Q: Which surface of the target does this binder cover? The target is a restriction endonuclease from Oxalobacteraceae, perhaps one domain of it, and the binder is a nanobody. Residues are numbered sequentially along each chain.
Target sequence: MSLKKLRQLRRQAFEKQNHLCYYCKLPMWEQDQQQFARGQGVPARLVKYGRCTAEHLVARKDGGRDLPENIVAACLWCNASRHRGRQHCAPDPTAYKTRVSQLVGQGIWHPVIASKLARALT
Starting nanobody: QVQLVESGGGLVQPGGSLRLSCAASGFTFPPFPMGWYRQAPGKQRELVARFDILEGIIYADSVKGRFTISGDNAKNTVYLQMNSLKPEDTAVYYCNAETMNDENYRDFIHYWGQGTQVTVSS

In silico complex, binder last:
């Protein structure tokens, strides 16, 4: 599947998910990172972690394909973190979603959340 | 720009204790993995202790029960408490942080401090 088709799948998922990350449910951006940074009160160096990416529920290395049923929209932070650890298979998508929700609820998962908490304490 | 500054190394007798510190800037702990590695002369750099919000705290088998990694989020500082030190613990200890590559989010960049020497001898 071409990069053009993958971007279409990502955009479709992004709209279906109301611009929210599949895992952490935080807002994402596709094009205007400065608008996102201002709107969310996020330092410029952290804004990249909210970028919308195409997330494979079954990772490509595990046989996952570029199909609508395997592609969701996830923020850069959640996508990259799930596929970190070169000696491990990516965590099960459902288990990962549950774990991420717990960490978001504790306010410690996402660099964007951490920056908001630091500002609030000052 | 990420900077890591280690302190607390020194010369200590076997059975003694040391506490290493790593002050970080350019990112916030805890969402980013941080930890300690060490390198003895003529050996490869090896993991000592690592904190990852998803995987928890990981210790090398050789230090379990003797070393403790901890952090102070307000000071953006990570510590390594080293007890019951042995001559084989002699090494340069490096603080490490792991962030995403801006060019390829599947690649992770390791940031290293300058290292602090720990020498255990009578």
């Amino acid at each position: 599947m071409s990069l053009k088709k993958l971007r279409q799948l990502r955009r479709q998922a992004f709209e279906k998910q109301n611009h929210l990350c599949y895992y952490c449910k935080l807002p994402m951006w596709e094009q205007d990172q400065q608008q996102f940074a201002r709107g969310q009160g996020v330092p410029a160096r952290l804004v990249k972690y909210g970028r919308c990416t195409a997330e494979h529920l079954v990772a490509r290395k595990d046989g996952g394909r570029d199909l609508p049923e395997n592609i969701v929209a996830a923020c850069l932070w959640c996508n990259a973190s799930r596929h970190r650890g070169r000696q491990h298979c990516a965590p099960d998508p459902t288990a990962y979603k549950t774990r991420v929700s717990q960490l978001v609820g504790q306010g410690i998962w996402h660099p964007v959340i951490a920056s908001k908490l630091a500002r609030a304490l000052t | 720009q990420v900077q890591l500054v280690e302190s607390g190394g020194g010369l200590v007798q076997p059975g003694g204790s040391l506490r290493l510190s790593c002050a970080a800037s350019g990112f916030t702990f805890p969402p980013f993995p941080m930890g300690w590695y060490r390198q003895a002369p003529g050996k490869q750099r090896e993991l000592v202790a690592r904190f990852d919000i998803l995987e928890g705290i990981i210790y090398a088998d050789s230090v379990k029960g003797r070393f403790t990694i901890s952090g102070d989020n307000a000071k953006n500082t990570v510590y390594l408490q080293m007890n019951s030190l042995k001559p084989e613990d002699t090494a340069v200890y490096y603080c490490n942080a792991e962030t995403m590559n801006d060019e390829n989010y599947r690649d992770f960049i390791h940031y290293w401090g300058q290292g602090t020497q720990v020498t255990v001898s009578s």

A: It covers a patch that is both greasy and positively charged. Target residues Trp77, Leu76, Ala80, Tyr96, Leu103, Trp109 and Pro111 offer nonpolar surface, while Lys48, Arg84 and Arg99 bring positive charge. In the starting model, the binder's CDR1 lies near Trp77 and Pro111, CDR2 reaches Arg84, Arg99 and Trp109, and CDR3 runs along Lys48, Leu76 and Ala80. Nothing here has been measured: structures and effects on binding are all computed, and whether any design really binds is unknown.

Q: The starting design is the first reference. Its Pro31 packs against the target's Trp77 and Pro111, Asp102 forms a salt bridge with Lys48, and Arg106 hydrogen-bonds to Asn79 and packs on His83. Give me a call on p.Pro31Tyr/p.Asp102Trp/p.Arg106Leu: keep, cut, or indifferent?

A: Cut; predicted binding worsens by a large margin. The model gives no reliable placement for the new side chains, so there are no contacts to read. Losing Asp102's negative charge opposite Lys48 may contribute, but the three swaps can't be separated.

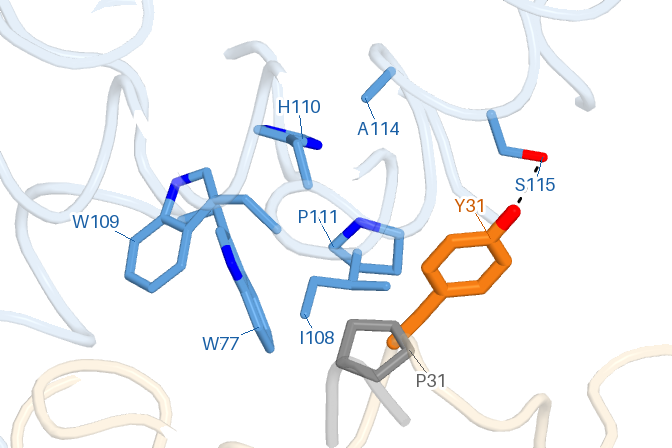
Pro31 and its replacement Tyr31 near the target's Trp77, Trp109 and Pro111, with the old side chain gray, the new one orange and the target blue. Throughout, dashed lines are the polar contacts of just the one model drawn; the discussion ignores those that don't recur across predictions.

Q: The reference is unchanged. Phe51, in CDR2, has no steady contact with the target. Does p.Phe51Leu reduce the binder's affinity?

A: No, predicted affinity increases, and Leu51 joins the reference. Yet Leu51 doesn't touch the target steadily either, and a few neighboring contacts with Arg84 and Ser81 disappear. The contacts don't explain the gain.

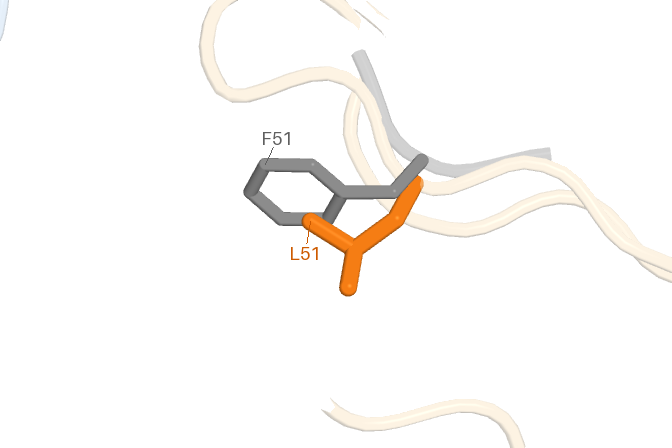
The p.Phe51Leu swap in CDR2, where no target residue is close enough to be drawn.

Q: Now CDR1 and CDR3 together. Phe32 packs on the target's Tyr49, Trp77 and Pro111, while Thr99 only grazes Tyr49. Is the p.Phe32Tyr/p.Thr99Phe variant worse at binding than the reference?

A: No, it is predicted to be better, and both swaps carry forward. Tyr32 keeps Trp77 and Pro111 but gives up Tyr49, and Phe99 still makes only slight contact there. These contacts don't account for the improvement, nor do they say which swap matters.

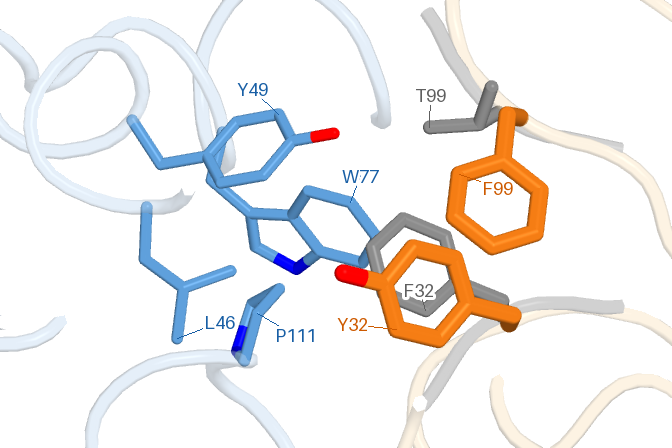
Tyr32 and Phe99 in place of Phe32 and Thr99, near the target's Tyr49, Trp77 and Pro111.

Q: Next, p.Gly26Tyr/p.Tyr32Phe/p.Ile53Phe. Gly26 hardly meets Arg45; Tyr32 packs on Trp77 and Pro111; Ile53 packs on Leu103, Ile108 and Trp109, and its backbone hydrogen-bonds to Arg99. Keep, cut, or indifferent?

A: Cut; predicted binding is far worse. Phe32 regains Tyr49 but loses Pro111, and Tyr26 adds almost nothing. Phe53 keeps the backbone bond and Leu103 but loses Ile108 and Trp109, perhaps because the bulkier ring fits less well. The step doesn't show which swap does the damage.

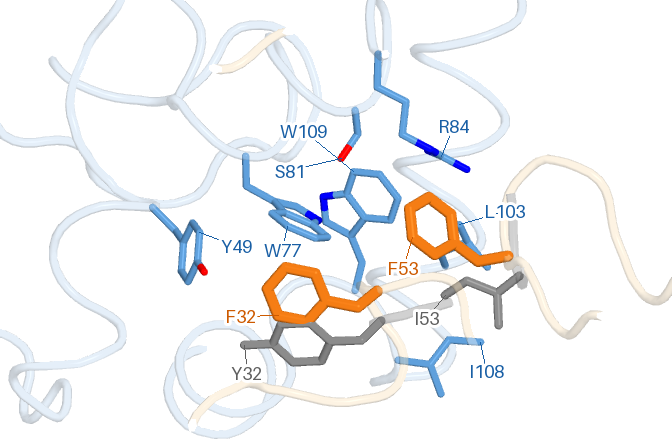
Phe32 and Phe53 in place of Tyr32 and Ile53, near the target's Trp77, Leu103 and Trp109.

Q: So Tyr32 and Ile53 stay. In CDR3, Asp102 forms its salt bridge with Lys48, and Phe108 packs on Arg84 and Arg86. Does p.Asp102Glu/p.Phe108Trp reduce affinity for the target?

A: No, affinity is expected to increase, and the pair enters the reference. Glu102 keeps Lys48, adds a salt bridge with Arg51 and packs on Leu76. Trp108 leaves Arg86 but packs on Trp77, Ala80 and Arg84. A longer acid and a larger aromatic ring plausibly help, though their shares are unknown.

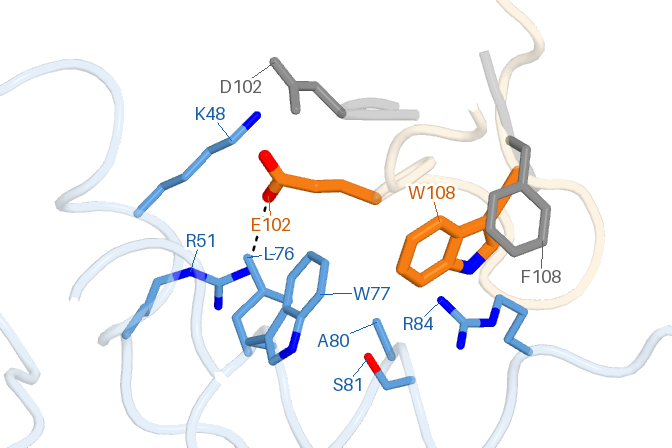
Glu102 and Trp108 in place of Asp102 and Phe108, near the target's Lys48, Arg51, Trp77 and Arg84.

Q: Phe29, in CDR1, makes no steady target contact. Is the p.Phe29Asp variant worse at binding than the reference?

A: Yes, it is predicted to be much worse. Asp29 does form a salt bridge with Lys48, but the whole pose shifts, and Thr28, Pro30 and Pro31 lose packing on Ala114, Ile108 and Trp109. One new charge pair apparently doesn't repay that disruption.

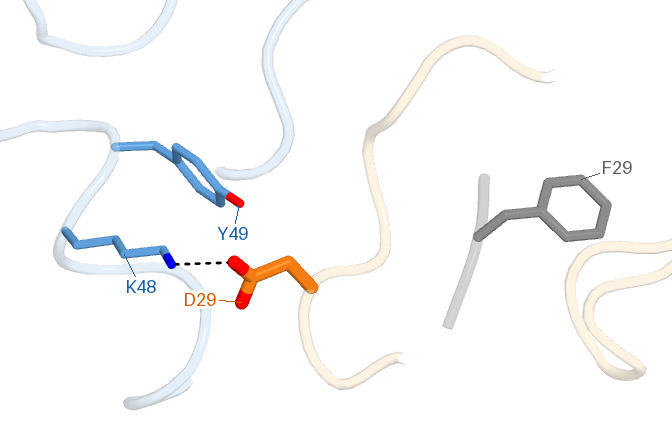
Phe29 and Asp29 near the target's Lys48 and Tyr49, with the old binder laid onto the new pose.

Q: Phe29 remains. Pro31 now packs on Trp77, Trp109, His110, Pro111 and Ala114, while Leu54 packs on Tyr96 and Trp109. Give me a call on p.Pro31Ile/p.Leu54Tyr: keep, cut, or indifferent?

A: Cut; the model puts binding far below the reference. Ile31 loses Trp109 and His110, while Tyr54 gains Pro91 and Arg99. Nearby, Thr28, Pro30 and Tyr32 each lose a contact. That may outweigh what Tyr54 gains, but the two swaps aren't separated.

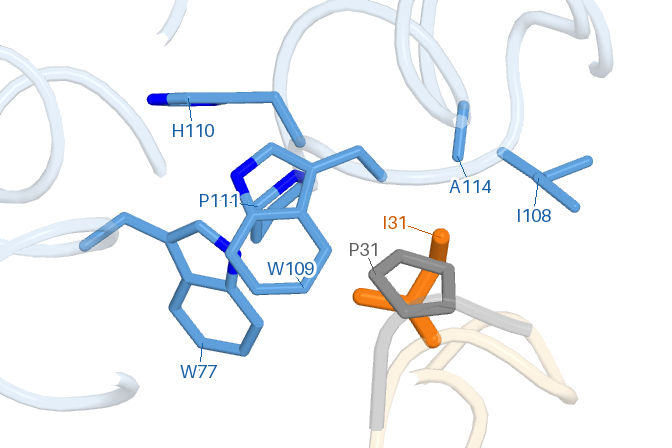
Ile31 in place of Pro31, near the target's Trp77, Trp109, His110 and Pro111.

Q: Leu54 is back, packing on Tyr96 and Trp109, and Phe29 is still without steady contact. Does p.Phe29Asp/p.Leu54Tyr reduce affinity?

A: Yes, predicted affinity drops sharply. Tyr54 again adds Pro91 and Arg99, and its backbone hydrogen-bonds to Arg99. Asp29 pairs with Lys48 and also meets Tyr49. The pose shifts, however, and the same CDR1 packing is lost as with Asp29 alone, so that acid is a likely contributor.

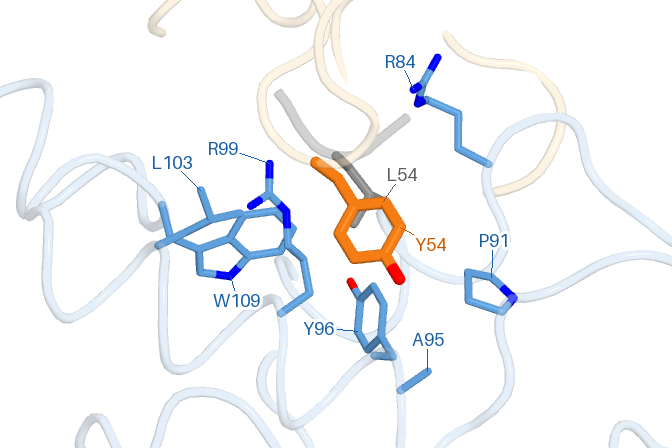
Tyr54 in place of Leu54, near the target's Pro91, Tyr96, Arg99 and Trp109.

Q: Now p.Pro31Ile/p.Pro33Ala/p.Leu54Tyr. Pro31 and Leu54 have the contacts already described, and Pro33 packs on Arg84. Is this variant worse at binding than the reference?

A: No, it is predicted to be better, and all three swaps carry forward. The pose shifts: Ile31 and Ala33 have no steady contact, while Tyr54 packs on Pro91, Tyr96, Arg99 and Trp109. Phe29 now packs on Lys48 and Pro30 on Leu46. Ile31 and Tyr54 without Ala33 did far worse, so Ala33 seems decisive in this combination, perhaps because its smaller side chain allows the new pose.

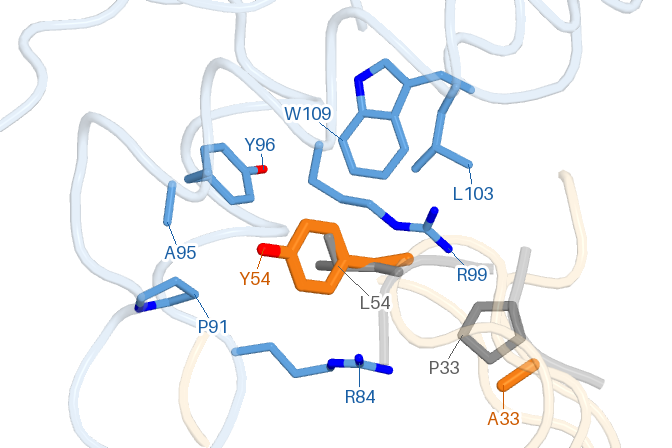
Ala33 and Tyr54 in place of Pro33 and Leu54, near the target's Arg84, Tyr96, Arg99 and Trp109.

Q: In this new reference, Tyr32 packs on Trp77, Ser81 and Arg84 and hydrogen-bonds to Ser81; Tyr54 keeps the contacts just listed. What's the call on p.Tyr32Arg/p.Tyr54Asp: keep, cut, or indifferent?

A: Cut; predicted binding is much worse, and the new side chains have no dependable placement. Both swaps remove an aromatic ring from the interface, and Arg32 would bring positive charge towards Arg84. Either could hurt.

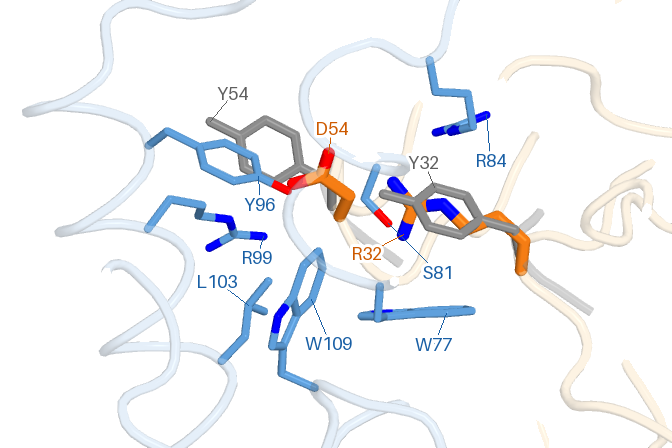
Arg32 and Asp54 in place of Tyr32 and Tyr54, near the target's Trp77, Arg84, Tyr96 and Arg99.

Q: Both tyrosines stay. Phe29 now packs on Lys48 and Tyr49. Does p.Phe29Gln reduce affinity?

A: No, affinity is predicted to hold steady, so the reference keeps Phe29. Gln29 trades the packing for a hydrogen bond to Tyr49, and the polar contact seems to compensate for the lost ring.

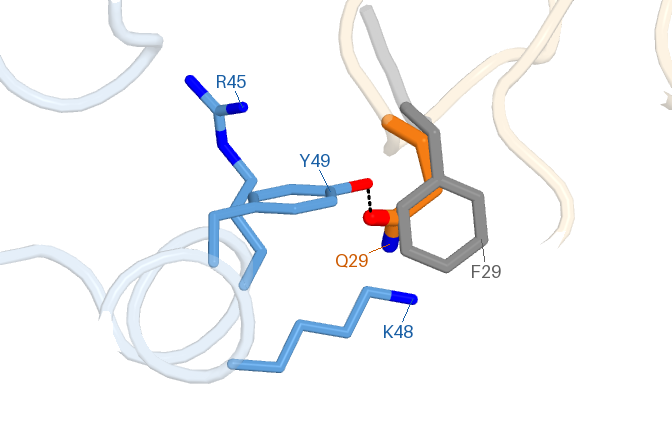
Gln29 in place of Phe29, near the target's Arg45, Lys48 and Tyr49.

Q: Back to Tyr32, with its packing on Trp77, Ser81 and Arg84 and its hydrogen bond to Ser81. Is the p.Tyr32Gln variant worse than the reference?

A: Yes, much worse by prediction. Gln32 packs only on Arg84, and contacts from Thr28, Pro30 and Glu102 also vanish. As a single swap, it points to Tyr32 itself: a polar chain without a ring probably can't replace its packing on Trp77.

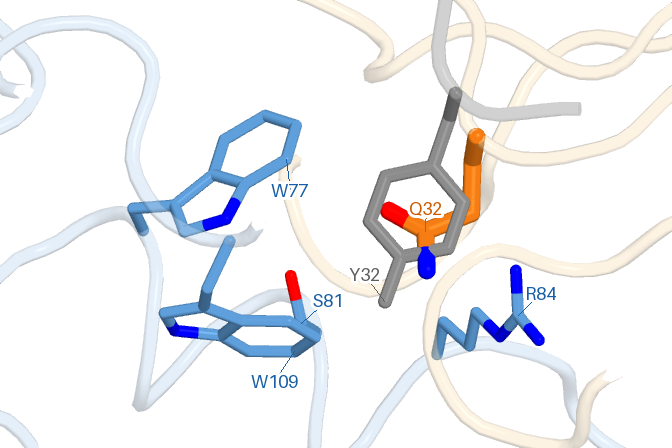
Gln32 in place of Tyr32, near the target's Trp77, Ser81 and Arg84.

Q: Arg50, in CDR2, sits close to the target's Arg84, like charge near like. Keep, cut, or indifferent on p.Arg50Leu?

A: Cut; binding is predicted to worsen. Leu50 only brushes Arg86. Glu98 gains a salt bridge with Arg86, but Tyr105 and Arg106 lose their backbone hydrogen bonds to Gly85 and Arg86. Removing the like charge doesn't pay off here, possibly because CDR3 is disturbed.

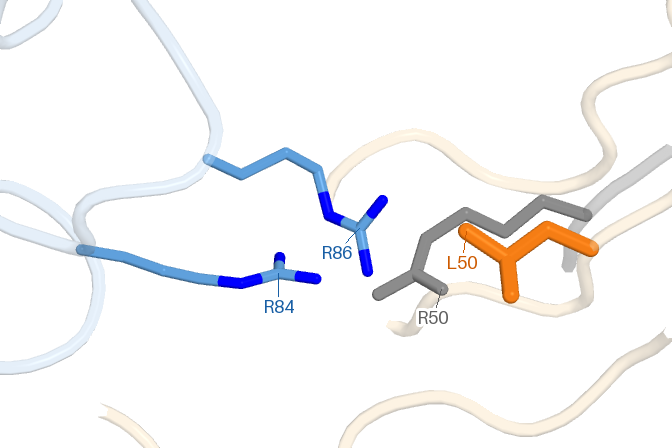
Leu50 in place of Arg50, near the target's Arg84 and Arg86.

Q: Arg50 stays. Tyr105 packs on Leu76, Asn79, Ala80 and His83, with a backbone hydrogen bond to Gly85. Does p.Tyr105Trp reduce affinity?

A: No, affinity looks steady in the predictions, and the reference keeps Tyr105. Trp105 packs on the same four residues, although backbone bonds to Gly85 and Arg86 are lost. Either large aromatic ring seems to suit this site.

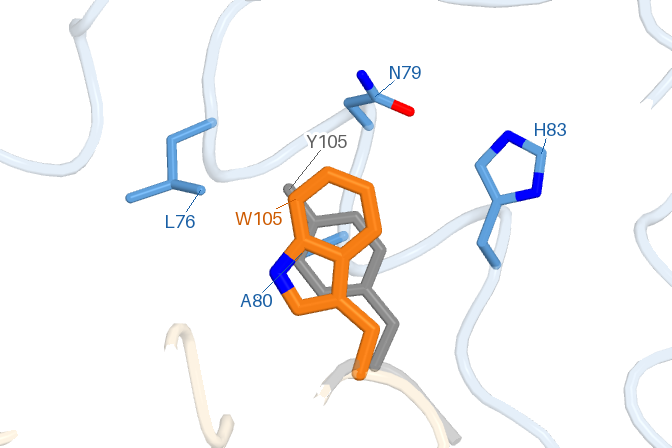
Trp105 in place of Tyr105, near the target's Leu76, Asn79, Ala80 and His83.

Q: Next, p.Tyr32Leu/p.Glu102Ile. Tyr32 has the contacts given above; Glu102 packs on Lys48 and Leu76 and forms a salt bridge with Lys48. Is this variant worse than the reference?

A: Yes, far worse by prediction. Leu32 keeps Trp77 and Arg84 but loses Ser81 and its hydrogen bond. Ile102 packs on Lys48 and Tyr49, but being uncharged it can't form the salt bridge. The pose shifts too, and the step doesn't divide the blame.

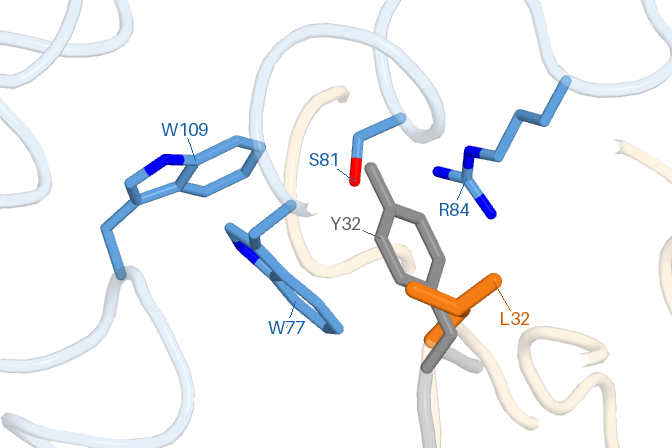
Leu32 in place of Tyr32, near the target's Trp77, Ser81 and Arg84.

Q: And p.Tyr54Met/p.Asp107Gln? Tyr54 packs on Pro91, Tyr96, Arg99 and Trp109, with a backbone bond to Arg99, while Asp107 barely reaches Arg86. Keep, cut, or indifferent?

A: Cut; predicted binding worsens. Met54 keeps the backbone bond and most of the packing, and adds Leu103, but loses Pro91. Gln107 has no steady contact. The missing aromatic ring may matter, though the swaps come together.

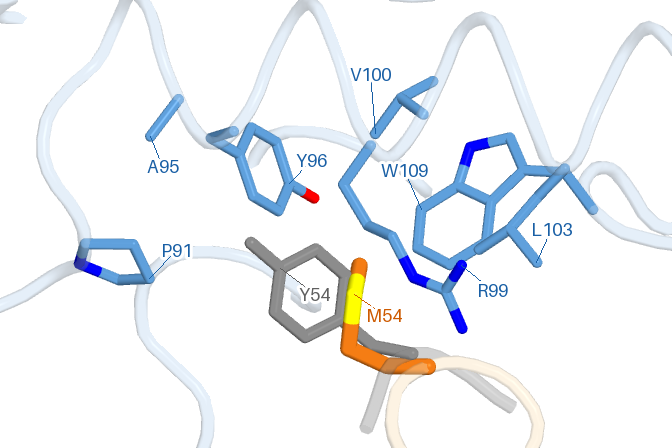
Met54 in place of Tyr54, near the target's Pro91, Tyr96, Arg99 and Trp109.

Q: Which design stands as the overall best?

A: The one carrying Ile31, Tyr32, Ala33, Leu51, Tyr54, Phe99, Glu102 and Trp108. It is predicted to bind far better than the start.
Final nanobody: QVQLVESGGGLVQPGGSLRLSCAASGFTFPIYAMGWYRQAPGKQRELVARLDIYEGIIYADSVKGRFTISGDNAKNTVYLQMNSLKPEDTAVYYCNAEFMNEENYRDWIHYWGQGTQVTVSS

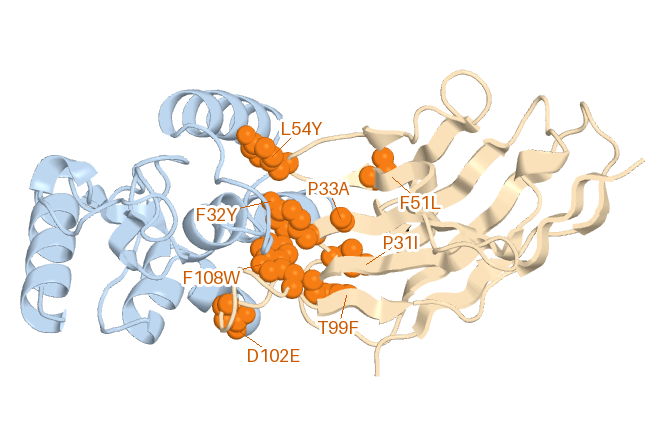
The whole final complex, with the target pale blue, the binder pale orange and the side chains that differ from the start shown as orange spheres.

Q: What, then, does this target want from a binder?

A: The predictions favor aromatic side chains over the greasy patch. Position 32 is the clearest: Tyr meets Trp77, Ser81 and Arg84, Gln alone is far worse, and Arg, Leu and Phe appear only in losing combinations. Position 105 accepts Tyr or Trp. Tyr54 suits the surface around Tyr96 and Trp109, but it succeeds only alongside Ile31 and Ala33, so small Ala33 looks important. Trp108 arrives in a winning pair with Glu102.

Charge needs placing with care. An acid at 102 faces Lys48, and both combinations that remove it lose badly. Asp52 pairs with Arg84 and was never varied. An acid at 29 fails despite reaching Lys48, whereas Phe or Gln serves there in the final pose. Arg50 is worth keeping despite its like-charged neighbor. Leu51 helps for reasons the contacts don't show.

What to avoid is losing the ring at 32, losing the acid at 102, or adding a charge that shifts the pose.